Tuning a minibinder against a C39 family peptidase

Our target is a C39 family peptidase from Caldilineaceae, or possibly one domain of it.

Here is its sequence: MQRAVTLRRAHPPAKRSKTMSRLSRVRYEAQLEDGYCLPACARMVLAALDVPLSQQAIALRLQTSDAGTPFSRLRRLADANLNVDVQAGGTIEQISTAIAADIPVIAAVDATWLPHAQIESPHAVVVVNLSASQISILDPAAGNEVIDVPLDAWLAAWIEMDCIYAVITR

And here is our starting minibinder, 86 residues long: DEVELTLDQLRERQELQSEAMDYLIDELGIPRSEAKDLISELVEELAEDPELRDLFRKDRKKFGPTRHNRQAERAARGDAVPEYVR

Modelled complex:
Amino acid sequence: MQRAVTLRRAHPPAKRSKTMSRLSRVRYEAQLEDGYCLPACARMVLAALDVPLSQQAIALRLQTSDAGTPFSRLRRLADANLNVDVQAGGTIEQISTAIAADIPVIAAVDATWLPHAQIESPHAVVVVNLSASQISILDPAAGNEVIDVPLDAWLAAWIEMDCIYAVITR
Amino acid sequence: DEVELTLDQLRERQELQSEAMDYLIDELGIPRSEAKDLISELVEELAEDPELRDLFRKDRKKFGPTRHNRQAERAARGDAVPEYVR
């Protein structure tokens, strides 16, 4: 039983009747340095909104350091043209709703729960799709491809970080 | 209907995941590296068997918060967990 009431990762249509979809325009960006997962995640979601902030500019606004960034500092990116919503205690229904609305989700995860991860610290990833069995993420510390994570592994990773997530919209 | 999970079923999976982690890791003290498969097995069993799920929850029912409840309480305060992400 694989069908969830959620947006699945779309195939790769050679054409795009909807090439202007925000989710389809999220492009992987590796974090520039250790400690930059949050600036990289923010960069990826902002670039899909045509907001041209570099990871370095984002890191300055968030006061990113060697220790990383407190997740809630993403709120500092809000202005008259950008809404930033950061929540803890999120539900998978909220993730599904965001994806169905064409909104990528930045999530805090404990990477030790993720099968692919090489890092062992609290981390941030961008969610771009969800199904009943998997969640598709862009991990700025991993590689330049979408990674499909088993849902139960991802839930454990997210629960360890208090189910914190953020969405940025115009 | 019977061939796909609803949003309610996904939410139940998240709750079961949180409850299983509380039980195996926090209460029984099983190391996380050993708990991963046990958590997955327990969640599967609880998802498939409503009577077992009710017994499990009854055995664990307390006034104290689960991980999910603590997370929701922090969200209500507006500032998230102060944990750094790298």

The binder's helices lie across a site where the target's Trp113, Leu155 and Ile159 sit among acidic residues, while the binder's tail reaches toward the target's Cys37 and His123. All structures and binding outcomes here come from computation rather than experiment. Each trial starts from the best design so far, the baseline, and only improvements carry forward.

We begin with K36L, and the binder bearing it is predicted to engage the target more tightly than the starting design. Lys36, in the binder's second helix, touches the target's Trp113 and hydrogen-bonds to its Thr112 backbone. Leucine gives up that bond but rests against the target's Trp113, Asp152 and Ala153, suggesting that nonpolar packing is worth more here. This becomes our baseline.

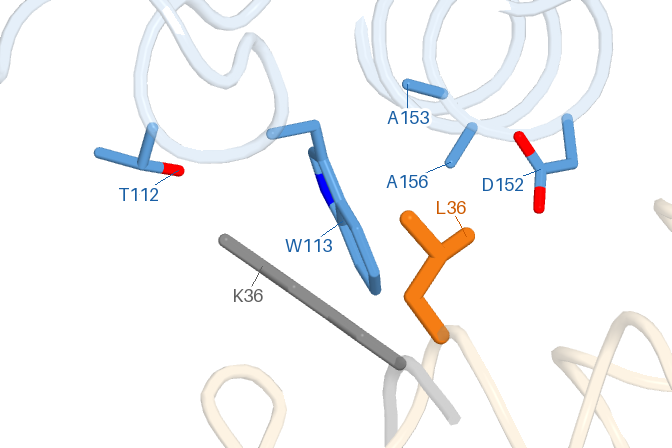
K36L near the target's Trp113, Asp152 and Ala153, with the old side chain gray, the new one orange and target residues blue. Throughout, dashed lines are the polar contacts of just the one model drawn; only those that persist from model to model count as bonds in the text.

Next we build Q14N, and it is computed to be a far weaker binder. In the first helix, asparagine keeps glutamine's hydrogen bonds to the target backbone at Gly90 and Ile92, but no longer reaches the target's Leu155. Glutamine's extra carbon probably lets it bond and pack comfortably at once.

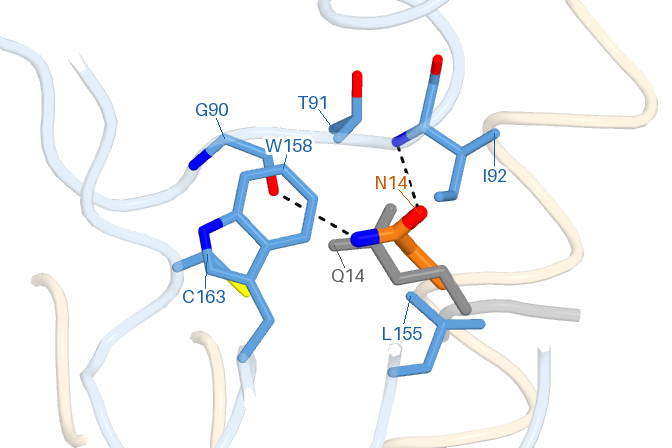
Q14N beside the target's Gly90, Thr91, Ile92 and Leu155.

For R13V/R32I/A35E, the predicted result is a large loss of binding. Binder position 13 only grazes the target either way, and the new Glu35 settles against the target's Trp113. Ile32, however, abandons arginine's contact with that ring and its salt bridges to the target's Asp110 and Glu160. That is a plausible cause, though the mutations arrive together.

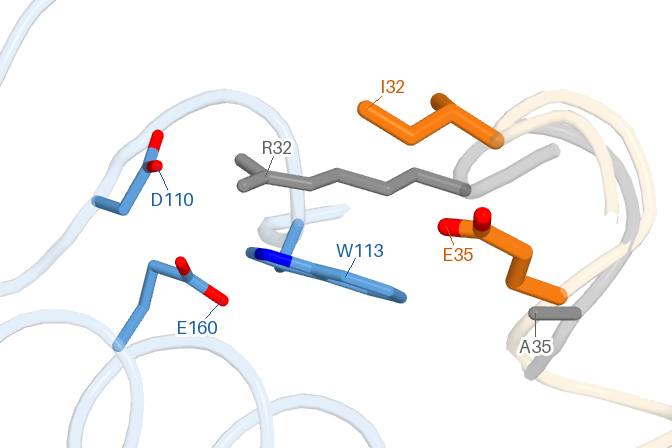
R32I/A35E with the target's Asp110, Trp113 and Glu160.

The binder bearing R32E alone is expected to hold the target less tightly than the baseline does. Glutamate still touches the target's Trp113, but puts negative charge beside its Asp110 and Glu160. Attraction has presumably turned into repulsion.

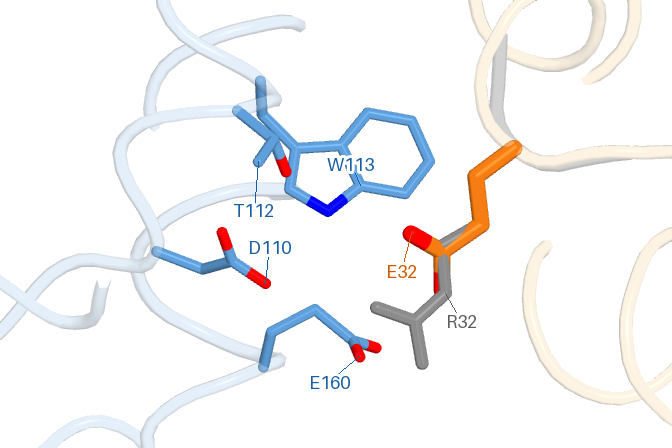
R32E near the target's Asp110, Trp113 and Glu160.

Built from the same baseline, A75S is modelled as neither stronger nor weaker. In the fourth helix, alanine leans on the target's Ala88, whereas serine only brushes it. This small contact seems to matter little.

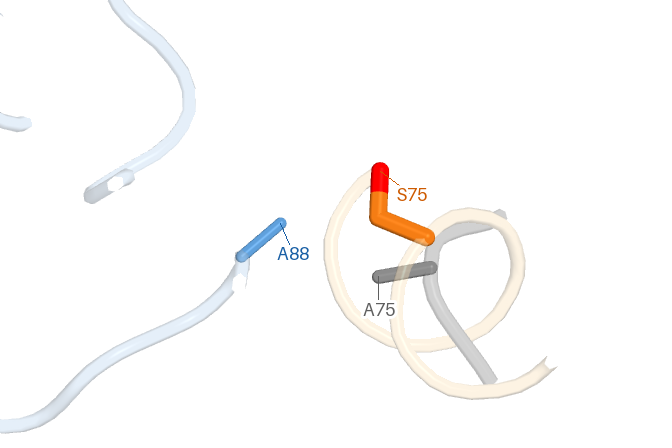
A75S beside the target's Ala88.

When we examine R11F, the prediction is a loss of binding. Arg11, in the binder's first helix, forms a salt bridge with the target's Glu93. Phenylalanine lies against the target's Thr91 instead, which apparently cannot replace a positive charge near that acid.

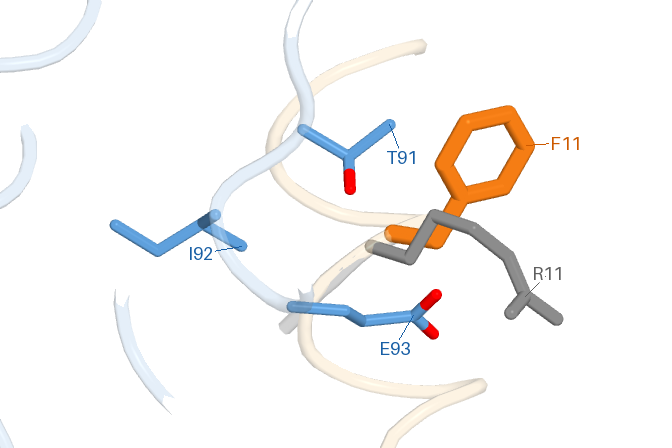
R11F with the target's Thr91, Ile92 and Glu93.

With L36A, the binder is predicted to engage less tightly than the baseline. Alanine scarcely reaches the target's Trp113 and loses its Asp152 and Ala153, while the binder's Gln17 and Ser40 lose their hydrogen bonds to that aspartate. The binder's Arg13 gains a salt bridge to it, seemingly too little to offset the missing bulk.

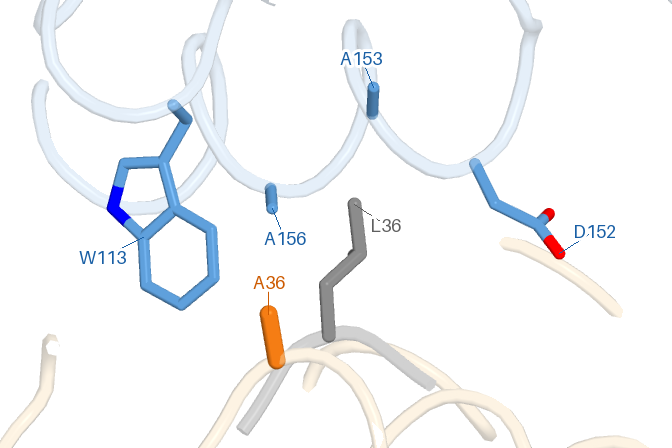
L36A near the target's Trp113, Asp152 and Ala153.

Now we build V3E/N69E/D79E, which is computed to be the stronger binder. Position 3 only skims the target's Ala132, before and after, and binder positions 69 and 79 make no lasting target contact. The binder's Val81 picks up contact with the target's Ile164, but the contacts don't really explain the gain. All three mutations join the baseline.

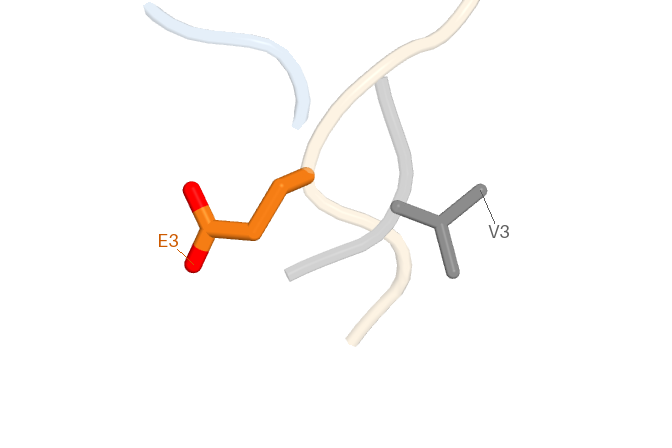
V3E, with no target residue close enough to be drawn.

For R74D/V81K/Y84R, predicted binding is on a par with the baseline. Binder position 74 loses its salt bridge to the target's Asp162, and position 81 lets go of the target's Ile164. In the tail, Arg84 keeps part of tyrosine's packing and hydrogen-bonds to the target's Gly68 backbone, though it approaches the target's similarly charged Arg73. These changes may offset one another, or each may be minor.

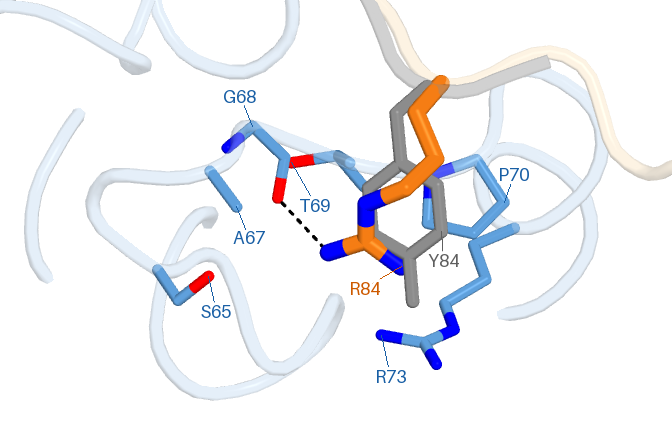
Y84R beside the target's Gly68, Thr69, Pro70 and Arg73.

The binder carrying I25L/L36F/V85T is expected to grip far less tightly than the baseline. Leu25 and Phe36 both still meet the target's Trp113, though position 36 loses the target's Asp152. In the tail, threonine adds a hydrogen bond to the target's Thr69 backbone but gives up valine's contacts with the target's Cys37, Leu38 and Ala124. A hydroxyl may suit that largely nonpolar pocket poorly, or phenylalanine may fit awkwardly; we cannot separate the effects.

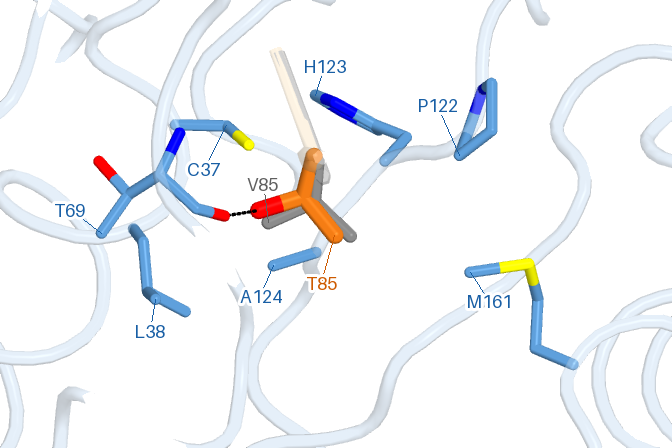
V85T among the target's Cys37, Leu38, Thr69, Pro122 and His123.

Made from the baseline, Q17V is modelled as the stronger binder. This first-helix glutamine hydrogen-bonds to the target's Asp152 backbone and touches its Leu155 and Ile159. Valine drops the bond and nestles against all three, plus the target's Ala156, so a compact hydrophobic group probably matches this surface better. Other contacts shift too, with the binder's Arg13 gaining a salt bridge to the target's Asp152. We carry Q17V forward.

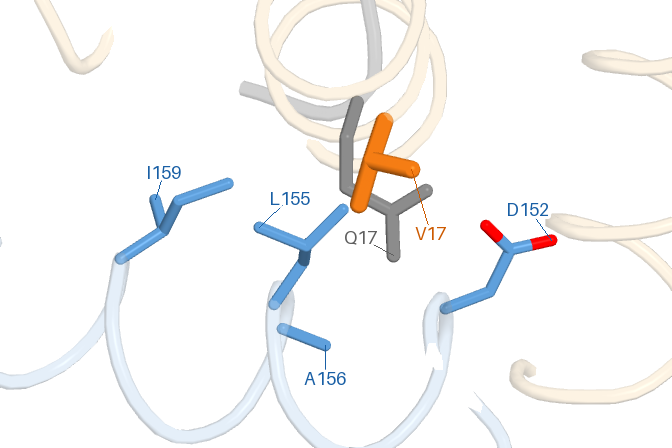
Q17V with the target's Asp152, Leu155, Ala156 and Ile159.

Turning to R32K, we find computed binding level with the baseline. Lysine preserves the salt bridges to the target's Asp110 and Glu160 and the contact with its Trp113, adding a hydrogen bond to its Thr112. Set beside the glutamate trial, this suggests that either positive side chain will serve.

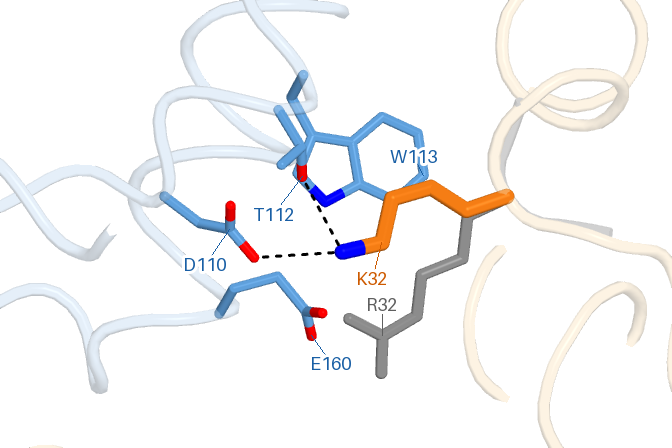
R32K near the target's Asp110, Thr112, Trp113 and Glu160.

The binder bearing R86N is predicted to engage about as tightly as the baseline. This terminal residue loses its contacts with the target's Cys37, Asp66 and Ala67, yet its backbone still bonds to the target's Gln31 and Pro122. Anchoring through the main chain may explain the tolerance.

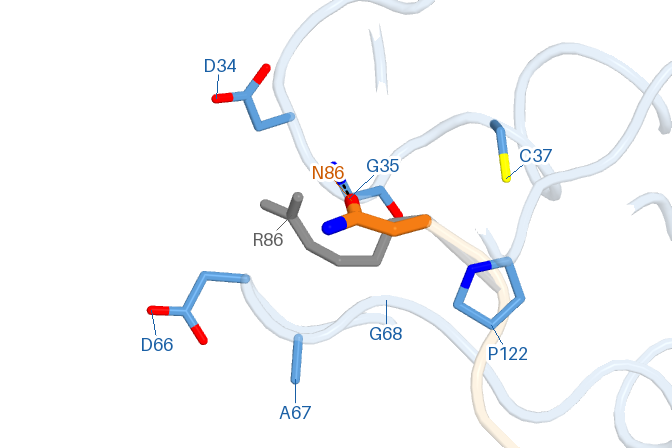
R86N among the target's Gly35, Cys37, Asp66 and Pro122.

The R11K variant is modelled as neither stronger nor weaker than the baseline. Lysine touches the target's Glu93 without arginine's salt bridge. Recalling phenylalanine, we might infer that a nearby positive charge is enough.

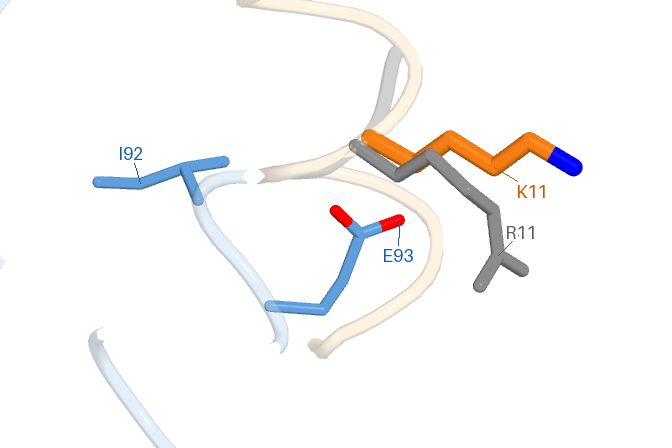
R11K beside the target's Ile92 and Glu93.

For S40Y, the expected result is much the same binding as the baseline. In the second helix, serine's hydrogen bond to the target's Asp152 gives way to a ring lying against the target's Pro150, Asp152 and Ala153. It looks like an even trade.

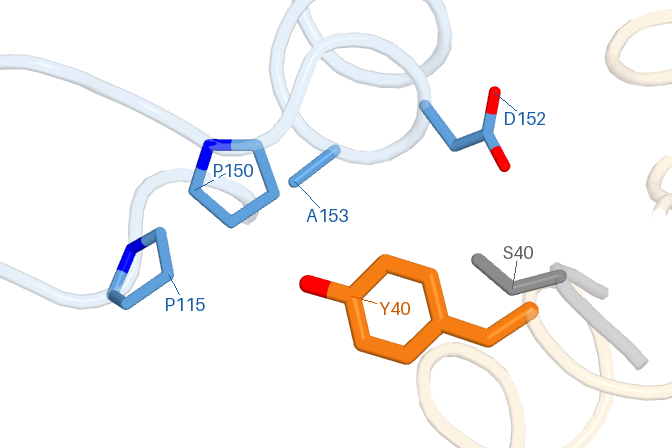
S40Y with the target's Pro150, Asp152 and Ala153.

Our best design, then, carries V3E/Q17V/K36L/N69E/D79E. It is predicted to bind far better than the starting design, with a confidently modelled interface.

Here is its sequence: DEEELTLDQLRERQELVSEAMDYLIDELGIPRSEALDLISELVEELAEDPELRDLFRKDRKKFGPTRHERQAERAARGEAVPEYVR

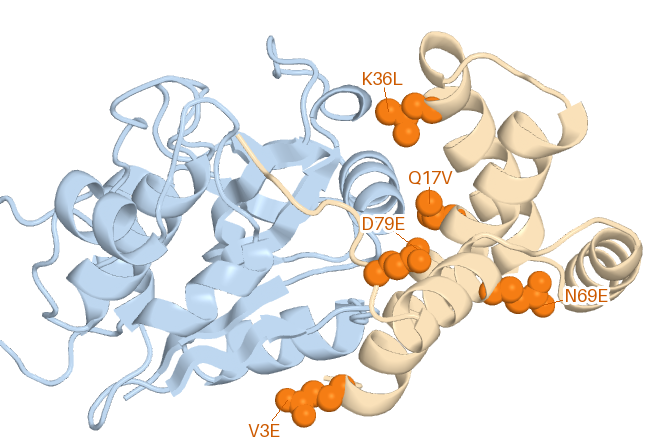
The final complex, with the target pale blue, the binder pale orange and side chains that differ from the start as orange spheres.

So what does this target want? The predictions favor valine at binder position 17, against the target's Leu155 and Ile159, and leucine at 36, joining the binder's Met21, Ile25 and Ile39 around the target's Trp113. They favor glutamine at binder position 14, and arginine or lysine at 11 and 32, facing the target's acids. Valine is the safer choice at 85, though it never changes alone, while binder positions 40, 75 and 86 tolerate the substitutions tried. They argue against shortening 14 to asparagine or 36 to alanine, placing phenylalanine at 11, or bringing negative charge to 32.